An arginine on a strand, right beside a loop rich in leucine and phenylalanine, marks this site on a bacterial polyhydroxyalkanoic acid synthase. The binder is an antibody Fv. All structures here are modeled, and every effect on binding is a prediction rather than a measurement.

Target: MPAISIKRRHKLDHKKAKAAAEKIARDLNKRFDLAYKWEGDHIAFERPGLSGSMHVGKTDVRLDVELSFLLFALKGPIEQQINKELDALFGKA

Starting Fv: VH: QVQLVQSGAEVKKPGSSVKVSCKASGGNFKNFLFHWVRQAPGQGLEWMGIIYPFMNIAYYNQRFKGRVTITADESTSTAYMELSSLRSEDTAVYYCARDDVADDDNKGLEVWGQGTLVTVSS VL: DIVMTQTPLSLSVTPGQPASISCRSSQSLVDSQGYTLLHWYLQKPGQSPQLLIYEVSKRASGVPDRFSGSGSGTDFTLKISRVEAEDVGVYYCMQNVDAPYTFGQGTKLEIK

Co-folded model of the target and the binder:
Amino acid sequence: MPAISIKRRHKLDHKKAKAAAEKIARDLNKRFDLAYKWEGDHIAFERPGLSGSMHVGKTDVRLDVELSFLLFALKGPIEQQINKELDALFGKA
Amino acid sequence: QVQLVQSGAEVKKPGSSVKVSCKASGGNFKNFLFHWVRQAPGQGLEWMGIIYPFMNIAYYNQRFKGRVTITADESTSTAYMELSSLRSEDTAVYYCARDDVADDDNKGLEVWGQGTLVTVSS
Amino acid sequence: DIVMTQTPLSLSVTPGQPASISCRSSQSLVDSQGYTLLHWYLQKPGQSPQLLIYEVSKRASGVPDRFSGSGSGTDFTLKISRVEAEDVGVYYCMQNVDAPYTFGQGTKLEIK
Repeated sequence: MPAISIKRRHKLDHKKAKAAAEKIARDLNKRFDLAYKWEGDHIAFERPGLSGSMHVGKTDVRLDVELSFLLFALKGPIEQQINKELDALFGKA
Repeated sequence: QVQLVQSGAEVKKPGSSVKVSCKASGGNFKNFLFHWVRQAPGQGLEWMGIIYPFMNIAYYNQRFKGRVTITADESTSTAYMELSSLRSEDTAVYYCARDDVADDDNKGLEVWGQGTLVTVSS
Repeated sequence: DIVMTQTPLSLSVTPGQPASISCRSSQSLVDSQGYTLLHWYLQKPGQSPQLLIYEVSKRASGVPDRFSGSGSGTDFTLKISRVEAEDVGVYYCMQNVDAPYTFGQGTKLEIK
């Protein structure tokens, strides 16, 4: 099971939703060295200690994040930050 | 080989604050996690909190009720722990410890500093 | 908080004899990925703690094979097959499956 699993509804058309997801992926790559690539409607991402994928659906996004257990104490703060980013992009859940 | 060198012993009065430093040498600081663990005389180990400096996120043991602040400075490869509103019960050796998020073995609290004795007396 | 309980709290061992230390947790130490995050540390007199065993049974670098760890779920054991003078100190179990990270009370090992 992933350490963090978030599902967020959105009302963007699918093309705009993928464009929004790409924007955050680029921002995270610059800020945290989070490498990413698209495979269909999924973004796979990774860096040392953290990896996962985001599925950009037509009406929702689903984010699954795997963490090194060394980061488990920080799971809460990390999840809070992720929710803030998703709120900014897709609106509050 | 990663080493952690801590600042020297301190004597403090009740009600004051102490800030202990922990300088890392070697390794890749972007991947470091720093923990602080204390040990009162003749007692066991008590985990105080963790920081991931690269993401600027920290988590504190609620037992310290907001008296502990953990920070880091990437430019000097140094982590800091500040404990405020000191009481005699805070007399302890304070250790920093380091993990590396790129380490596939996930060993937990792998590298330790030498410890810093903080004595709180009136 | 996960409570870690060690027994015994102290033991005195004749050199060459085995020693066994128990650690029990108040809840499972198995993480979401199936790893069991129970570790053992040795603090020799006057020194910082040092990692001895990680993930229940994996020896840290440089740790002699007379040290072995076992257990699952909530019950764990550290064994020393033949105690030597250099093994003197306090042994701690620790979990990092859930914050705050917690240690057992320690088991002081002395040579008789």

Numbering runs sequentially along each chain, with no antibody scheme. HC and LC mark the binder's heavy and light chains, and residues without either label belong to the target. The starting Fv serves as the current lead until a variant beats it.

## Variant 1: LC H39E

LC H39, in CDR-L1, has no consistent contact with the target. With glutamate there, the variant is predicted to underperform the current lead by a wide margin. The glutamate finds no consistent partner either, so the contacts don't explain the loss. Possibly a negative charge is poorly accommodated within the Fv.

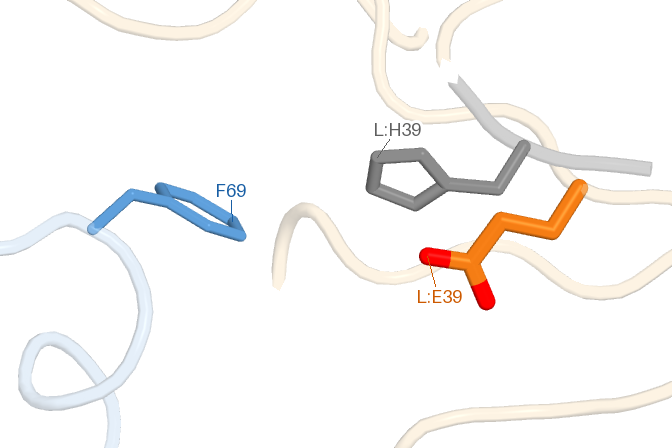
LC H39E near target F69, with the old side chain in gray, the new one in orange and the target in blue. Throughout, dashed lines are the polar contacts of just the one model drawn; only those that persist from model to model count as bonds in the text.

## Variant 2: HC D100V and V101F

In CDR-H3, HC D100 only grazes target L70, while HC V101 rests against P48 and L71. With valine and phenylalanine in their places, predicted affinity falls sharply. HC V100 still just brushes L70, but HC F101 spreads over P48, G49, S68, L70 and L71. The ring may crowd the site, or the aspartate may have supported the loop's shape; this pair can't separate the two.

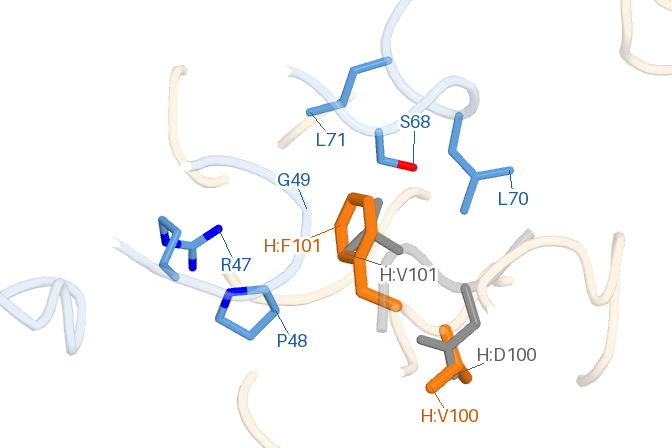
HC D100V and V101F with target P48, G49, S68, L70 and L71.

## Variant 3: HC N31D

HC N31, in CDR-H1, lightly touches target R47 and P48. The aspartate variant is expected to keep roughly the affinity of the current lead, and it isn't carried forward. HC D31 forms a salt bridge with R47 and leans on P48. The cost of stripping water from the charges may cancel their attraction.

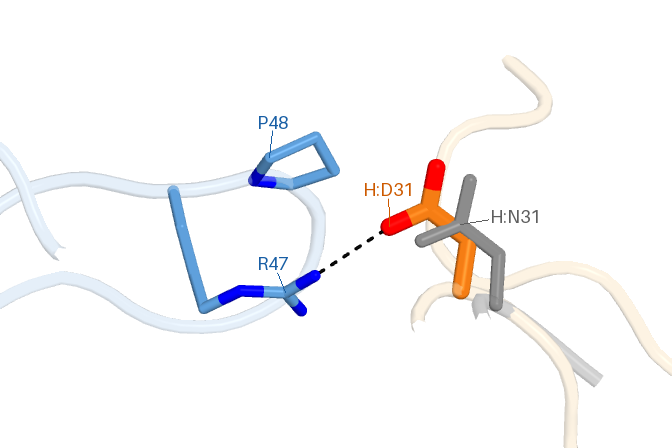
HC N31D beside target R47 and P48.

## Variant 4: HC L33W

HC L33, also in CDR-H1, sits against target L70 and L71. With tryptophan, the modeled strength of binding shrinks drastically. The complex has no reliable predicted arrangement, so there are no new contacts to read. The indole is probably too bulky for the space.

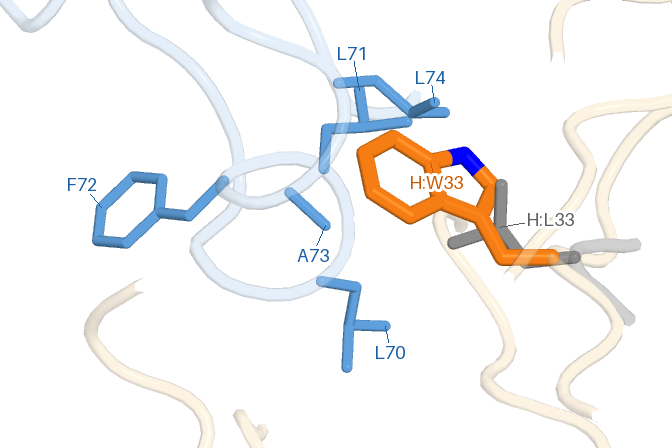
HC L33W laid onto the current lead's pose, with target L70 through L74.

## Variant 5: HC N31L

This edit puts leucine in place of HC N31, at the fringe of R47 and P48. The variant is predicted to underperform the current lead. Leucine does settle against P48, but it offers the arginine no polar partner. Since aspartate is tolerated, this position seems to prefer a polar side chain.

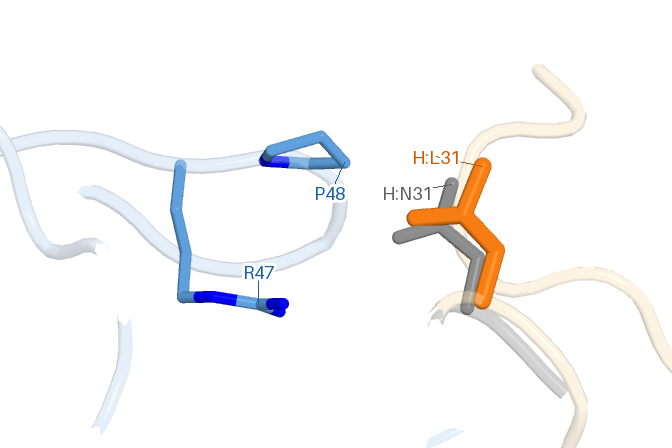
HC N31L beside target R47 and P48.

## Variant 6: HC V101S

Serine replaces HC V101, the valine lying against P48 and L71. Computed affinity falls far below that of the current lead. The serine hydrogen-bonds to the P48 backbone but gives up L71, and that bond is apparently poor compensation for lost hydrophobic packing.

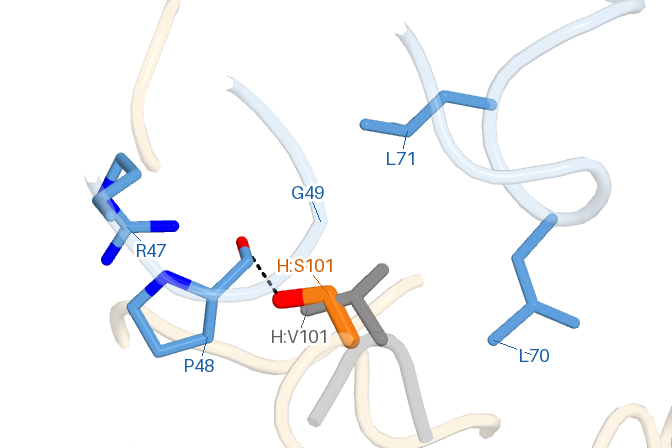
HC V101S with target P48, G49, L70 and L71.

## Variant 7: HC L33S

Here serine replaces HC L33, which contacts L70 and L71. The variant is expected to lose a great deal of affinity. HC S33 makes no lasting contact and the pose shifts: HC K30 loses its salt bridge to target D33, HC I50 leaves L74, and HC I57 leaves I78. Other contacts form, but the shift suggests that the leucine helps seat the whole heavy chain.

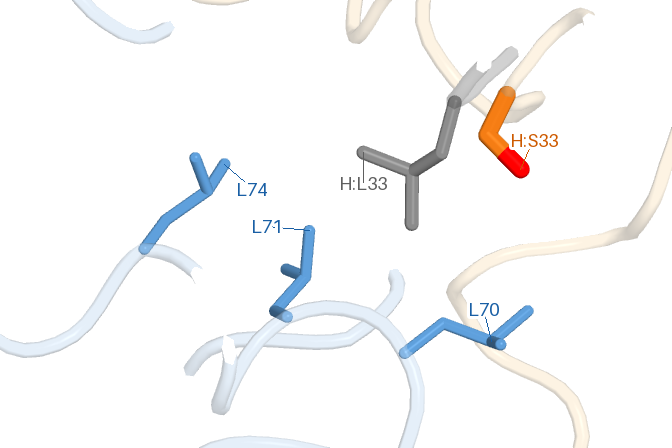
HC L33S with target L70, L71 and L74.

## Variant 8: HC N106Y and LC H39L

HC N106, in CDR-H3, lies against target F69, while LC H39 has no regular target partner. With tyrosine and leucine respectively, predicted binding strength shrinks. HC Y106 still meets F69, and LC L39 remains without a partner. The contacts offer no explanation, and neither edit can be blamed alone.

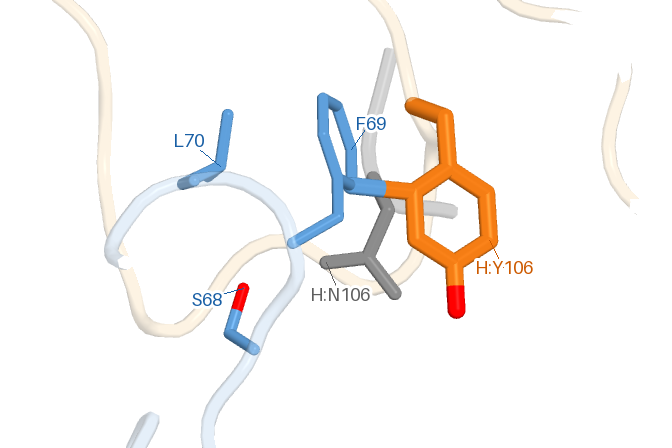
HC N106Y with target S68, F69 and L70.

## Variant 9: HC Y52K

HC Y52, in CDR-H2, hydrogen-bonds to R47 and presses against L71. The lysine variant underperforms the current lead in the prediction. Lysine keeps the L71 contact but brings a positive charge close to R47, making repulsion the likely cause.

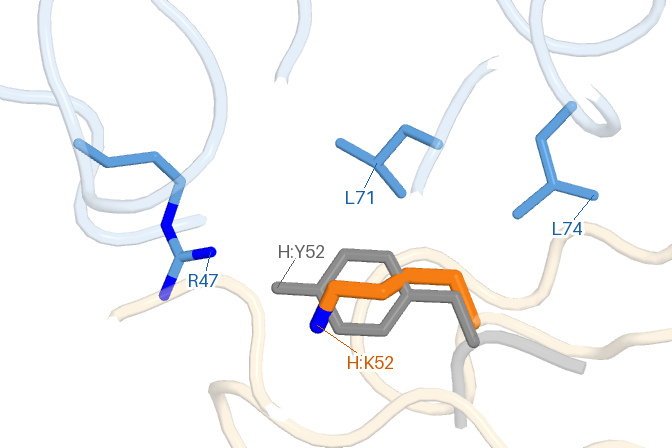
HC Y52K with target R47, L71 and L74.

## Variant 10: HC V101K

Lysine now replaces HC V101, next to P48 and L71. Predicted affinity drops steeply. Modeling gives no trustworthy placement for this variant, but a long, charged side chain plausibly fits badly where a compact, nonpolar one sat.

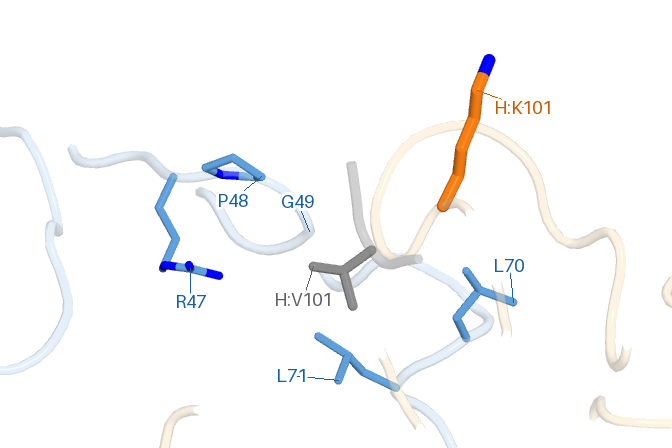
HC V101K laid onto the current lead's pose, with target R47, P48 and L71.

## Variant 11: HC Y52F

This edit removes the hydroxyl from HC Y52, the residue that bonds to R47 and touches L71. The variant is expected to gain affinity, and it becomes the current lead. The hydrogen bond goes, the ring stays on L71, and nearby HC F54 picks up target D33. The nonpolar ring seems to be the useful part, while the hydroxyl may have cost more to bury than its bond repaid.

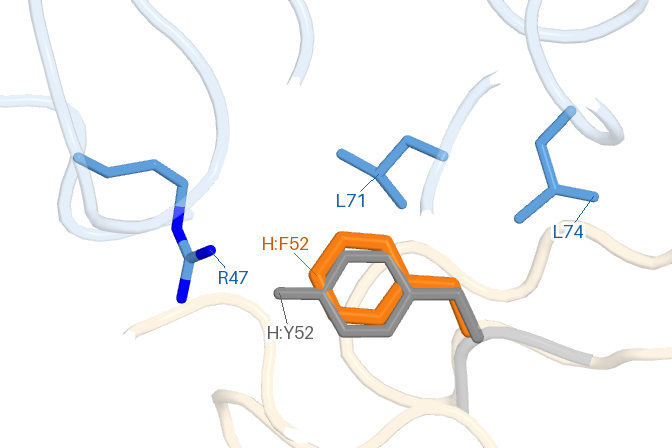
HC Y52F with target R47, L71 and L74.

## Variant 12: HC L33F and F54L

HC L33 contacts L70 and L71, and HC F54, in CDR-H2, covers target F32, D33 and R47. When the two trade residue types, modeled binding weakens greatly. HC F33 extends to L74, which HC I50 loses, while HC L54 keeps only F32. The HC K30 salt bridge also disappears. Crowding at HC position 33 would fit the tryptophan result, though this pair alone can't establish it.

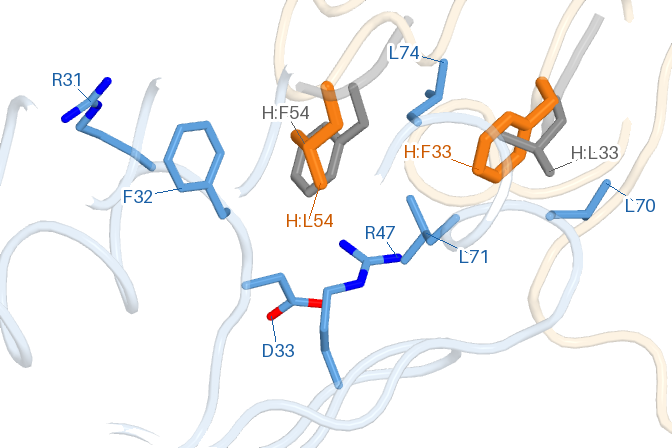
HC L33F and F54L with target F32, D33, R47, L70, L71 and L74.

## Variant 13: LC N96L and Y101T

In CDR-L3, LC N96 touches target F69 and LC Y101 rests on A73. With leucine and threonine there, the variant is predicted to outperform the current lead, and both edits carry forward. LC L96 sits against F72, which LC T101 only skims. In CDR-L1, LC D31 gains F69, and LC Q33 gains M1 and F69. Leucine against a phenyl ring is a plausible source of the gain, although the edits come together.

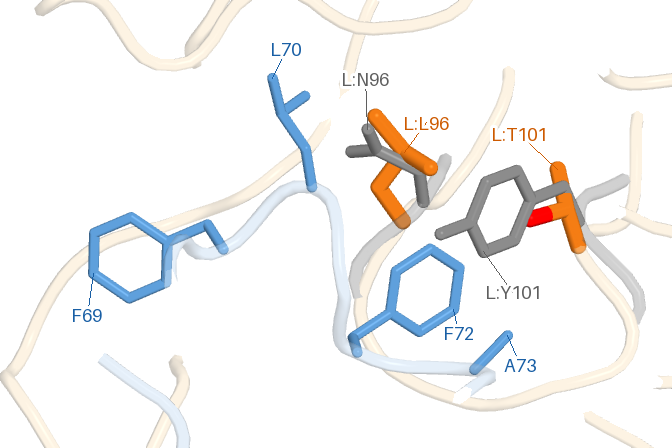
LC N96L and Y101T with target F69, F72 and A73.

## Variant 14: LC T101Y

LC T101, in faint contact with F72, reverts to tyrosine while LC L96 stays. Predicted affinity stays about level, so the current lead keeps threonine. The tyrosine just brushes F69 and A73, LC L96 adds F69, and the recent CDR-L1 contacts vanish. Since either residue serves here, LC N96L probably accounts for the previous gain.

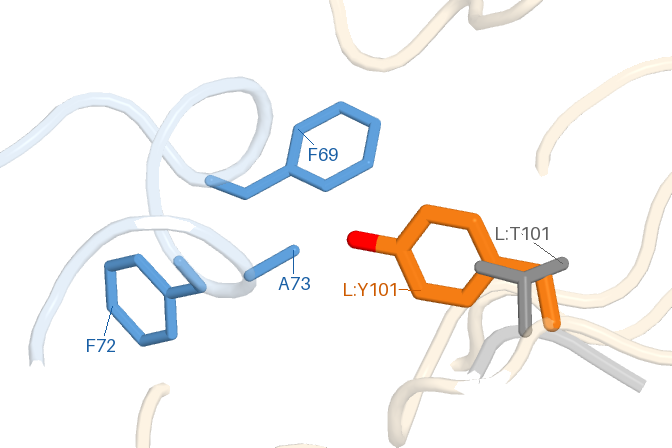
LC T101Y with target F69, F72 and A73.

## Variant 15: HC F54L

HC F54, lying across target F32, D33 and R47, becomes leucine, this time with HC L33 intact. The variant is expected to gain affinity and takes over as the current lead. HC L54 holds F32 and R47 but releases D33, and HC M55 now reaches I78. The smaller side chain may let CDR-H2 settle more closely. This also points to HC L33F as the likely problem in variant 12, though the light chain differs.

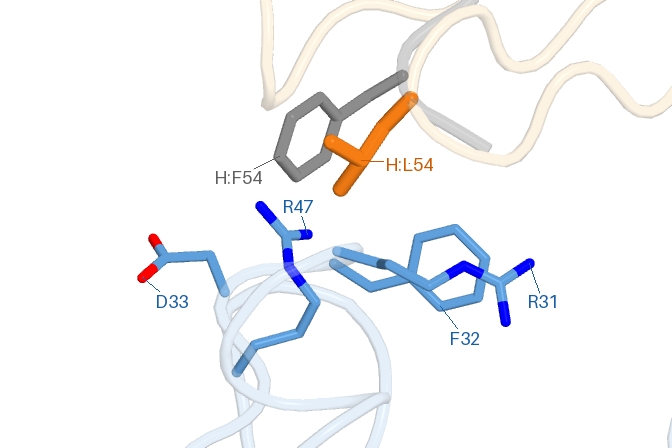
HC F54L with target R31, F32, D33 and R47.

## What the predictions favor

Variant 15 is the best overall, carrying HC Y52F, HC F54L, LC N96L and LC Y101T. Its predicted binding is far better than that of the starting Fv, and its interface is modeled with confidence.

Final Fv: VH: QVQLVQSGAEVKKPGSSVKVSCKASGGNFKNFLFHWVRQAPGQGLEWMGIIFPLMNIAYYNQRFKGRVTITADESTSTAYMELSSLRSEDTAVYYCARDDVADDDNKGLEVWGQGTLVTVSS VL: DIVMTQTPLSLSVTPGQPASISCRSSQSLVDSQGYTLLHWYLQKPGQSPQLLIYEVSKRASGVPDRFSGSGSGTDFTLKISRVEAEDVGVYYCMQLVDAPTTFGQGTKLEIK

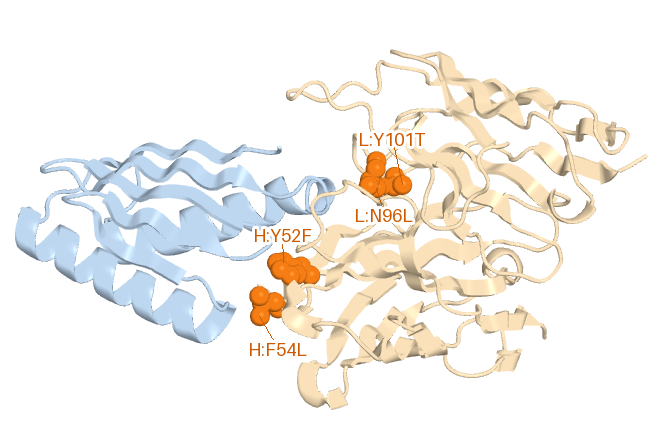
The final complex, with the target in pale blue, the binder in pale orange and the side chains that differ from the start as orange spheres.

The predictions favor a closely fitted nonpolar surface around the target's F69 to L74 stretch. At its center, target L71 is met by leucine at HC 33, phenylalanine at HC 52 and valine at HC 101. Leucines at HC 54 and LC 96 suit target F32 and F72 on the flanks. HC 31 does best staying polar, and its asparagine hydrogen-bonds to R47 in the final model. LC 101 accepts either threonine or tyrosine.

They disfavor aromatic bulk or serine at HC 33, serine or lysine at HC 101, a positive charge beside R47, and glutamate at LC 39. On this target, nonpolar side chains of the appropriate size are predicted to do more than an added salt bridge or hydrogen bond.